# Computed replacements in a minibinder against a single-stranded DNA-binding protein

The target was the single-stranded DNA-binding protein from Mycoplasmatota, possibly one domain of it.

Target sequence: MNKVFLIGRLTDDPRFNQISDKLCVARVNLAVEREKTTTPQTDYLSLVCWNNTANFISKYVPKGTLIAVEGWITTGSYVKANNQTVYTTDITVDNIKILEPRSVIEQRMQKAGREYTQSFKNTNIDPNPSFKKDYDNNVTADSLAKEYENEFDNIDINDDDLK

Starting binder: DDKDMEEAFERFFELVSKAVKDGDFTKKDLDQLIEFAKKHGLLSDPTALERFEKPKKNSSSSEELFDVLLELILNVVNQYDDFRERRRRAEKQ

Predicted complex (target, then binder):
Amino acid sequence: MNKVFLIGRLTDDPRFNQISDKLCVARVNLAVEREKTTTPQTDYLSLVCWNNTANFISKYVPKGTLIAVEGWITTGSYVKANNQTVYTTDITVDNIKILEPRSVIEQRMQKAGREYTQSFKNTNIDPNPSFKKDYDNNVTADSLAKEYENEFDNIDINDDDLK
Amino acid sequence: DDKDMEEAFERFFELVSKAVKDGDFTKKDLDQLIEFAKKHGLLSDPTALERFEKPKKNSSSSEELFDVLLELILNVVNQYDDFRERRRRAEKQ
């Protein structure tokens, strides 16, 4: 059995690569605080998202967002240009849930001089010219965003009423 | 040079797109992608190559092949990130 459950904040905008019409990947570190230590310690865990999850995190989950992650641990390696082998331990994400209201995300983005109305302009999208337009028009990511917005609006109705 | 490497990465992703477009991804398609990556220096770690080339004991075909493809893609994407980061740092200096 290989399963992991995490709650944490993104350290940066997700790095997105469109590989084909039907295949994409997003990568980002998740900052997770250790609960069982007497001193503050944060672990930085590498998330890998594929396809629908990649489109969702890359379009709707900017730097600093608090999320819950369900996934499993995968390992790998690659060789840097200086011939160093880098061994990786990644969390392959099965499910993501945003754990803070859209208003909190919007306020944080405003303080950073960035917009967030229904999505954000991701600064870490790879400029592969053959696939750039497909990212902007991905229907599956938009469908997940609509479901999130309906759930999010229902949760946040009282927040708007209290103003 | 850097332009040759940029073209090799772009061609690799184009080849992946062609290999998966029709839904008939095969071991031959996977082997061709691996050989392209090796030839152009997109996949140079011999230890990682065993993960991409080893058949599974149960010989499960399409699901195992696709899992190997995803691992290969992630390896190449990580190397592409390293390549682009080196170019950015060189341009700043």

The structures and the binding effects reported here all come from a structure prediction model; none was measured in a laboratory.

## Trial 1: D81E

The first replacement was made in the starting design, which served as the first baseline. Binder D81, on helix 4, lay against target R15 and formed salt bridges with target R15 and R27, while sitting close to the like-charged target D126. D81E kept the negative charge and lengthened the side chain.

The predicted effect of D81E on binding, judged against the baseline, was a reduction. The model gave no reliable placement for the variant, so its new contacts could not be read. Because the charge was unchanged, the extra length probably suited this site poorly. The baseline was kept.

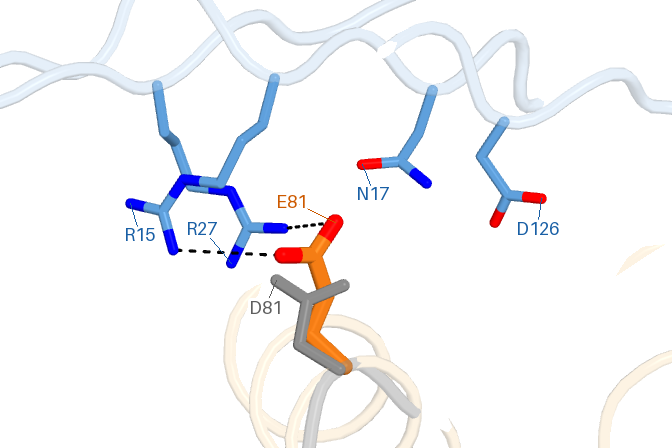
Close-up of D81E with target residues R15, N17, R27 and D126; the old side chain is gray, the new one orange and the target's residues blue. Throughout, dashed lines are the polar contacts of just the one model drawn; the description keeps to bonds found in a majority of the models.

## Trial 2: L70A

Binder L70, also on helix 4, rested on target L23 and W50. L70A retained a nonpolar side chain but removed most of its bulk.

The outcome for L70A was a binder predicted to be looser than the baseline. Again the variant's pose was too uncertain to give contacts. The likely reason is that alanine is too small to cover the nonpolar surface that leucine had covered. The baseline stayed as it was.

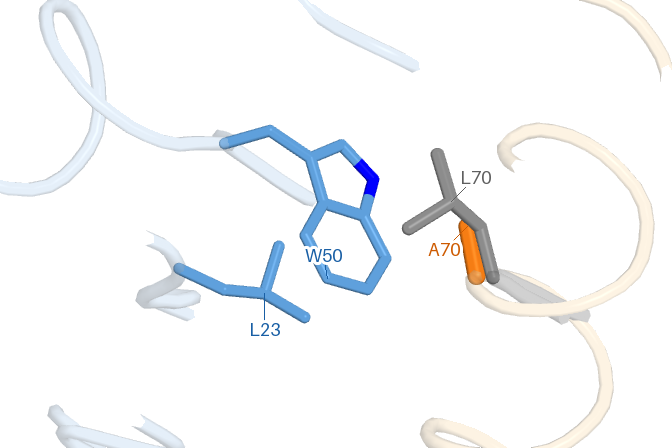
Close-up of L70A with target residues L23 and W50.

## Trial 3: D81Y

This trial returned to binder D81, with its salt bridges to target R15 and R27 and its proximity to target D126. D81Y exchanged the small acidic side chain for a large, uncharged aromatic one.

With D81Y in place, binding to the target was predicted to be much poorer. No trustworthy pose emerged, so the contacts of Y81 are unknown. A tyrosine cannot form the salt bridges that aspartate made with the two arginines, which probably accounts for at least part of the large drop. The replacement was not carried forward.

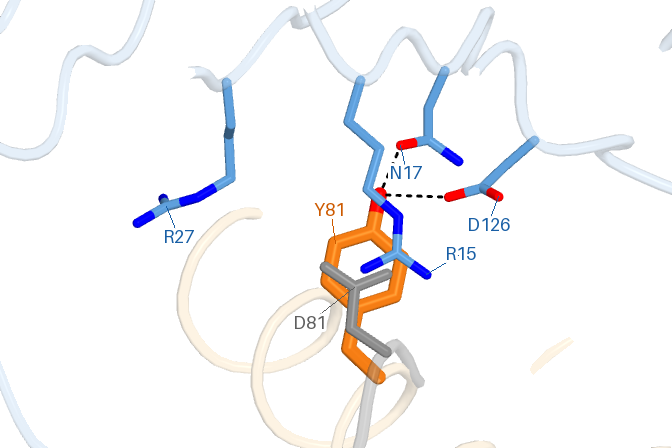
Close-up of D81Y with target residues R15, N17, R27 and D126.

## Trial 4: D82S

Next to it on helix 4, binder D82 lay against target K80, and its side chain hydrogen-bonded to the backbone of target A81. D82S put a shorter, uncharged but still polar side chain there.

It was the D82S variant whose binding was assessed here, and that binding was predicted to be weaker than the baseline's. The model did not settle on a confident pose, so whether the hydrogen bond survived cannot be said. Serine lacks the negative charge that aspartate placed beside the target's lysine, a plausible reason for the loss. The baseline was unchanged.

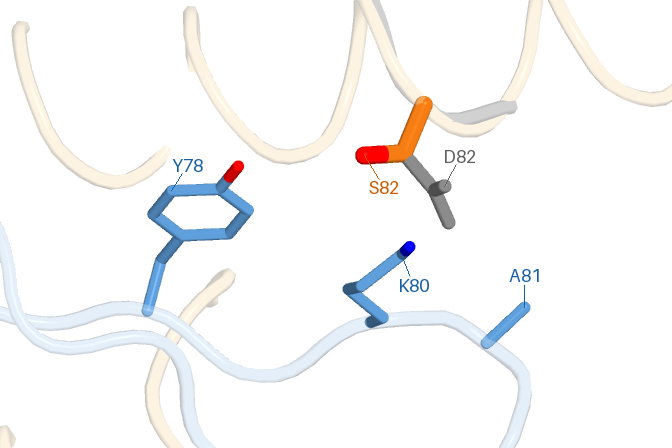
Close-up of D82S, laid onto the earlier design's pose, with target residues Y78, K80 and A81.

## Trial 5: K21D

Binder K21, on helix 1, had no steady contact with the target. K21D replaced its long, positively charged side chain with a short, negatively charged one.

For K21D on the binder, predicted binding was up versus the baseline. The side chain of binder D21 hydrogen-bonded to target S20 and to the backbone of target D21 and K22, and the binder residue's own backbone hydrogen-bonded to target K22. Binder S17 also gained a hydrogen bond to the backbone of target I19. The new polar contacts probably outweighed the closeness of two like charges, binder D21 and target D21. K21D was carried forward as the new baseline.

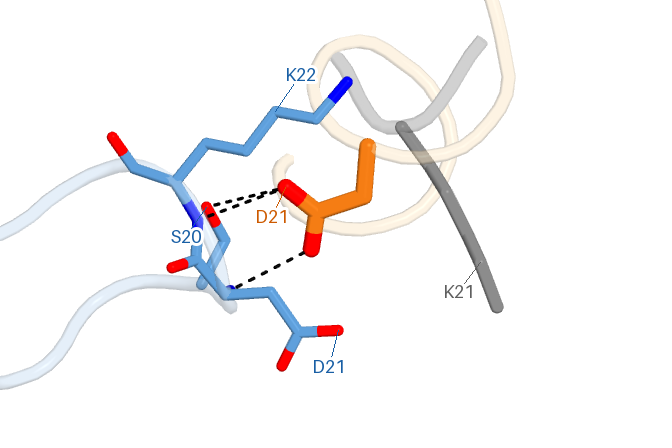
Close-up of K21D with target residues S20, D21 and K22.

## Trial 6: D21E

The new binder residue D21 was then itself replaced. In the baseline it held the hydrogen bonds just described, to target S20, D21 and K22. D21E preserved the charge and added length.

The predicted effect of D21E on binding, relative to the baseline, was a reduction. Binder E21 kept only its backbone hydrogen bond to target K22; the side-chain hydrogen bonds disappeared, as did the one from binder S17 to target I19. Binder R84 also no longer sat near the like-charged target R15. Since the charge was the same, the longer side chain was probably a poorer match for these hydrogen bonds. D21 was retained.

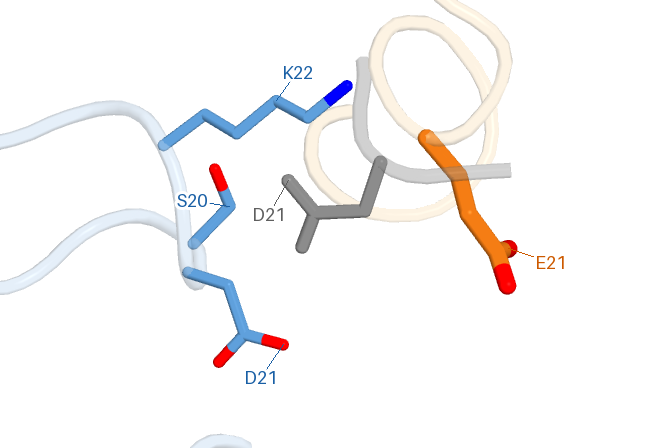
Close-up of D21E with target residues S20, D21 and K22.

## Trial 7: L70I

Binder L70 still touched target L23 and W50. L70I kept the size and nonpolar character of the side chain but altered its branching.

The outcome for L70I was a binder predicted to be looser than the baseline. Binder I70 still met target W50 but not L23. Elsewhere, binder I73 no longer touched W50, and two hydrogen bonds were lost: from binder S17 to target I19 and from the backbone of binder D21 to target K22. The change of shape, rather than of polarity, is the likely cause. L70 stayed in the baseline.

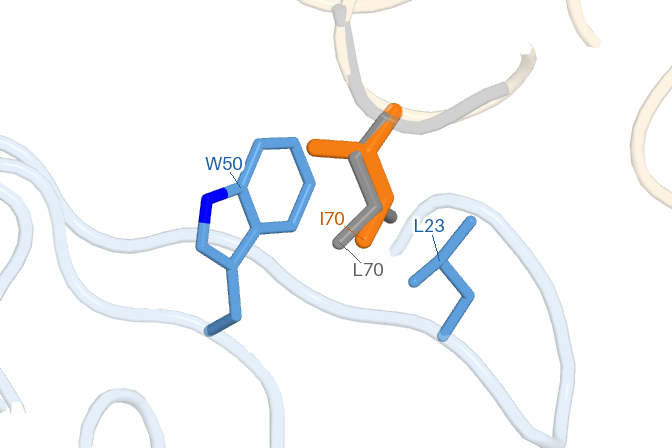
Close-up of L70I with target residues L23 and W50.

## Trial 8: E10Q

Binder E10, on helix 1, lay against target P129. E10Q removed its negative charge while leaving its size nearly the same.

With E10Q made, binding to the target was predicted to be comparable. Binder Q10 kept the contact with target P129. Proline carries no charge for the glutamate to pair with, which may be why the loss of charge mattered little. The baseline was not changed.

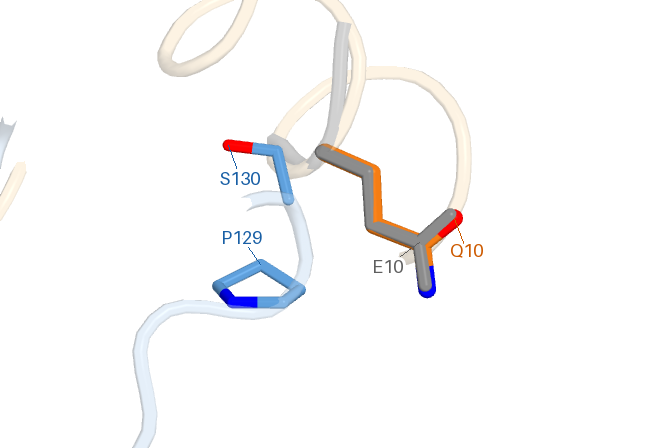
Close-up of E10Q with target residues P129 and S130.

## Trial 9: L74A

Binder L74, on helix 4, was in contact with target R27, V48 and W50. L74A cut this nonpolar side chain down to a single methyl group.

It was the L74A variant whose binding was assessed here, and that binding was predicted to be far weaker than the baseline's. The variant's pose was not modelled with confidence, so no new contacts can be given. The large effect probably reflects lost nonpolar contact with V48 and W50. L74 was retained.

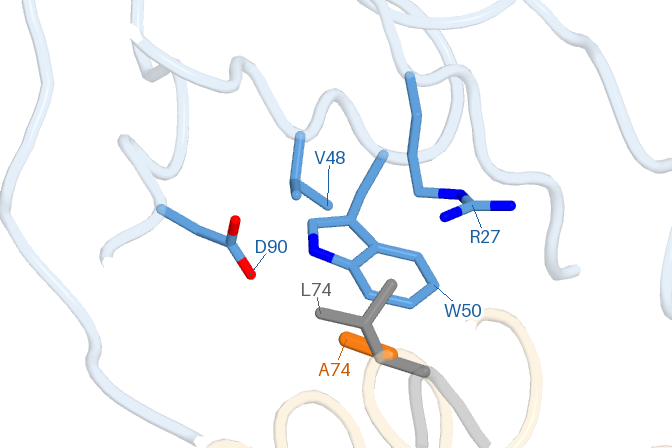
Close-up of L74A with target residues R27, V48, W50 and D90.

## Trial 10: R86H

Near the end of helix 4, binder R86 rested on target A81. R86H replaced a long, positively charged side chain with a smaller aromatic one.

For R86H on the binder, predicted binding was up versus the baseline. Binder H86 touched the same target residue, A81, and no other contact was seen to change. The contacts therefore do not explain the gain. R86H was carried forward into the baseline.

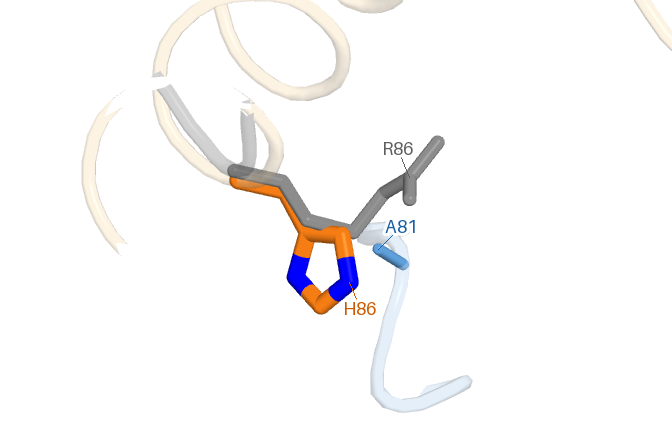
Close-up of R86H with target residue A81.

## Trial 11: S44K

Binder S44, in a loop, made only marginal contact with target V79. S44K introduced a much longer side chain with a positive charge.

The predicted effect of S44K on binding, judged against the baseline, was an improvement. Binder K44 now lay firmly against target V79. The lysine's long hydrocarbon portion probably offers V79 more nonpolar surface than serine can. S44K joined the baseline.

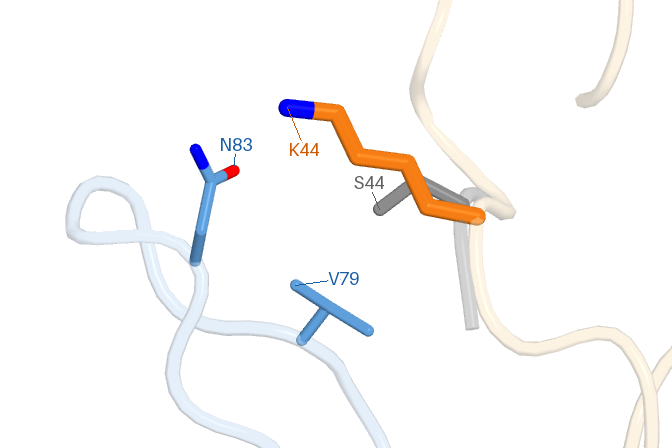
Close-up of S44K with target residues V79 and N83.

## Trial 12: L74Y

In the current baseline, binder L74 touched target V48 and W50. L74Y substituted a larger aromatic side chain bearing a hydroxyl group.

The outcome for L74Y was a binder predicted to be much looser than the baseline. Binder Y74 in fact touched more of the target, namely R27, V48, W50 and D90, with a hydrogen bond to D90. But binder L70 lost its contact with target L23, and binder N75 lost its hydrogen bond to the backbone of target S77. The bulkier ring probably disturbed its neighbours at a cost its own contacts did not repay. L74 was kept.

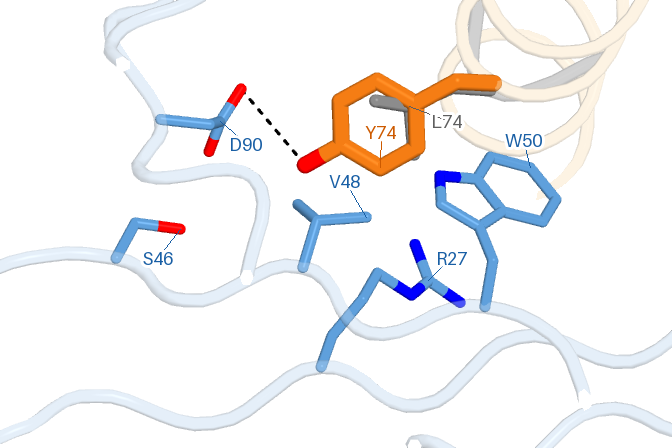
Close-up of L74Y with target residues R27, S46, V48, W50 and D90.

## Trial 13: L70H and V77L

Two helix 4 replacements were made together. Binder L70 touched target L23 and W50, and binder V77 brushed target N17, I19 and R27. L70H brought in a polar aromatic side chain, and V77L a slightly larger nonpolar one.

With L70H and V77L made together, binding to the target was predicted to be better. Binder H70 met W50 but not L23, binder L77 lay against N17 and R27, and binder V20 newly touched L23. Leucine's extra reach and histidine's aromatic ring beside W50 may both have helped, but the trial cannot separate them. Both were carried forward.

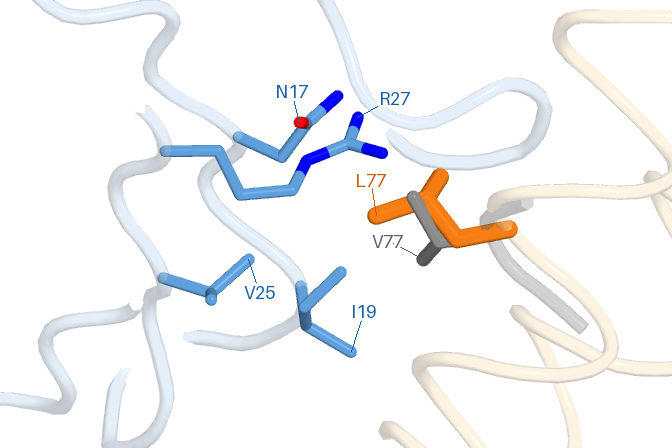
Close-up of V77L with target residues N17, I19, V25 and R27.

## Trial 14: S17A

Binder S17, on helix 1, lay against target S20 in the current baseline. S17A removed its hydroxyl group.

It was the S17A variant whose binding was assessed here, and that binding was predicted to be on par with the baseline's. Binder A17 still touched target S20, though binder F13 lost its contact with target I19. The serine's hydroxyl had no hydrogen bond to the target in this baseline, so there was probably little to lose. S17 stayed.

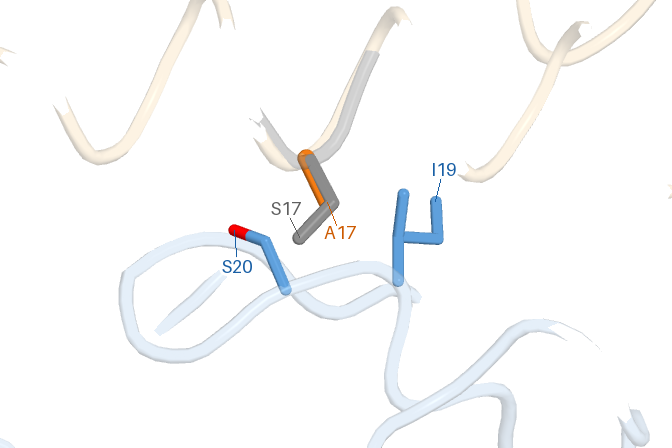
Close-up of S17A with target residues I19 and S20.

## Trial 15: I73K

Binder I73, on helix 4, sat against target I19 and W50. I73K replaced this nonpolar side chain with a long, charged one.

For I73K on the binder, predicted binding was far down versus the baseline. Binder K73 touched only W50, and the whole pose shifted. Binder E10, V16 and S17 lost their contacts with target P129, I19 and S20, while binder F13, H70 and L74 picked up L23, W72 and T74. A charged group is probably a poor partner for nonpolar I19. I73 was retained.

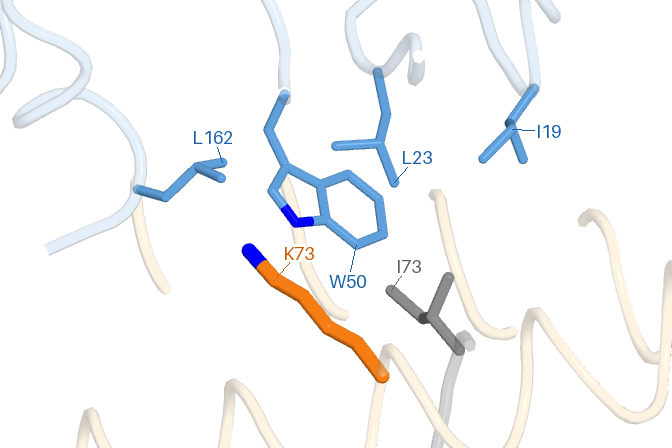
Close-up of I73K with target residues I19, L23, W50 and L162.

## Trial 16: N75H

Binder N75, on helix 4, lay against target Y78, and its side chain hydrogen-bonded to the backbone of target S77. N75H offered a larger, aromatic side chain that can also hydrogen-bond.

The predicted effect of N75H on binding, judged against the baseline, was neutral. Binder H75 kept both interactions and also touched the side of S77. Binder D45 gained contact with target T85, and binder R51 a hydrogen bond to the backbone of T75, while binder Q79 lost Y78. Keeping the hydrogen bond probably explains the small net effect. N75 remained.

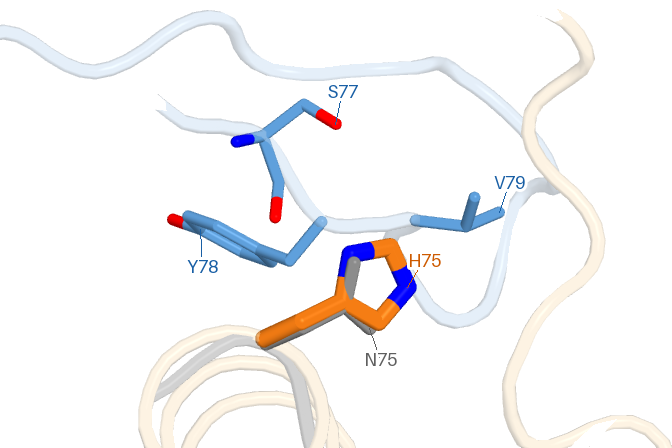
Close-up of N75H with target residues S77, Y78 and V79.

## Final design

The best design carried K21D, S44K, L70H, V77L and R86H, and was predicted to bind far better than the starting design.

Final binder: DDKDMEEAFERFFELVSKAVDDGDFTKKDLDQLIEFAKKHGLLKDPTALERFEKPKKNSSSSEELFDVLHELILNVLNQYDDFREHRRRAEKQ

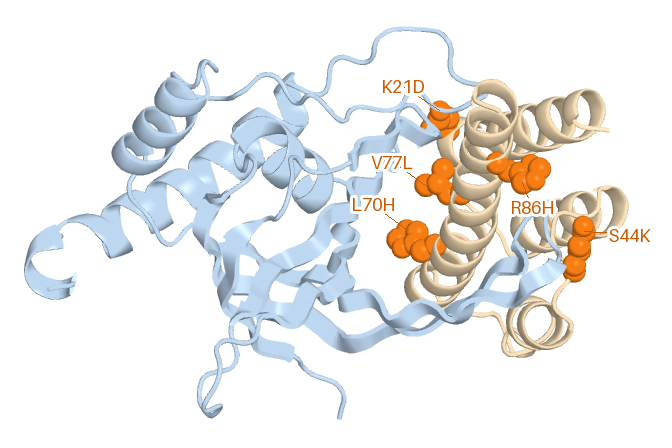
The whole final complex, with the target pale blue, the binder pale orange and the side chains that differ from the start as orange spheres.

## What this target wants from a binder

The predictions favor a nonpolar core on helix 4, set against target I19, V48 and W50. Position 74 wants leucine: both a smaller and a larger side chain were predicted to cost a great deal. Position 73 wants a nonpolar side chain and not a lysine. At position 70, alanine and isoleucine both fared worse than leucine; histidine was accepted alongside leucine at 77, but its own share of that gain is unknown.

Around the core, the predictions favor well-placed acids. Position 81 wants aspartate, facing target R15 and R27; neither a longer acid nor an uncharged ring served. Aspartate was also preferred to serine at 82, beside target K80, and to lysine or glutamate at 21, near target S20 and K22. Charge alone is thus not enough, and length matters too.

At the edges, a long side chain at 44 is favored against target V79, and histidine over arginine at 86, for reasons the contacts leave open. Positions 10, 17 and 75 tolerated the single replacement tried at each. The main things to avoid are shrinking the core, placing charge in it, and lengthening the acids at 21 and 81.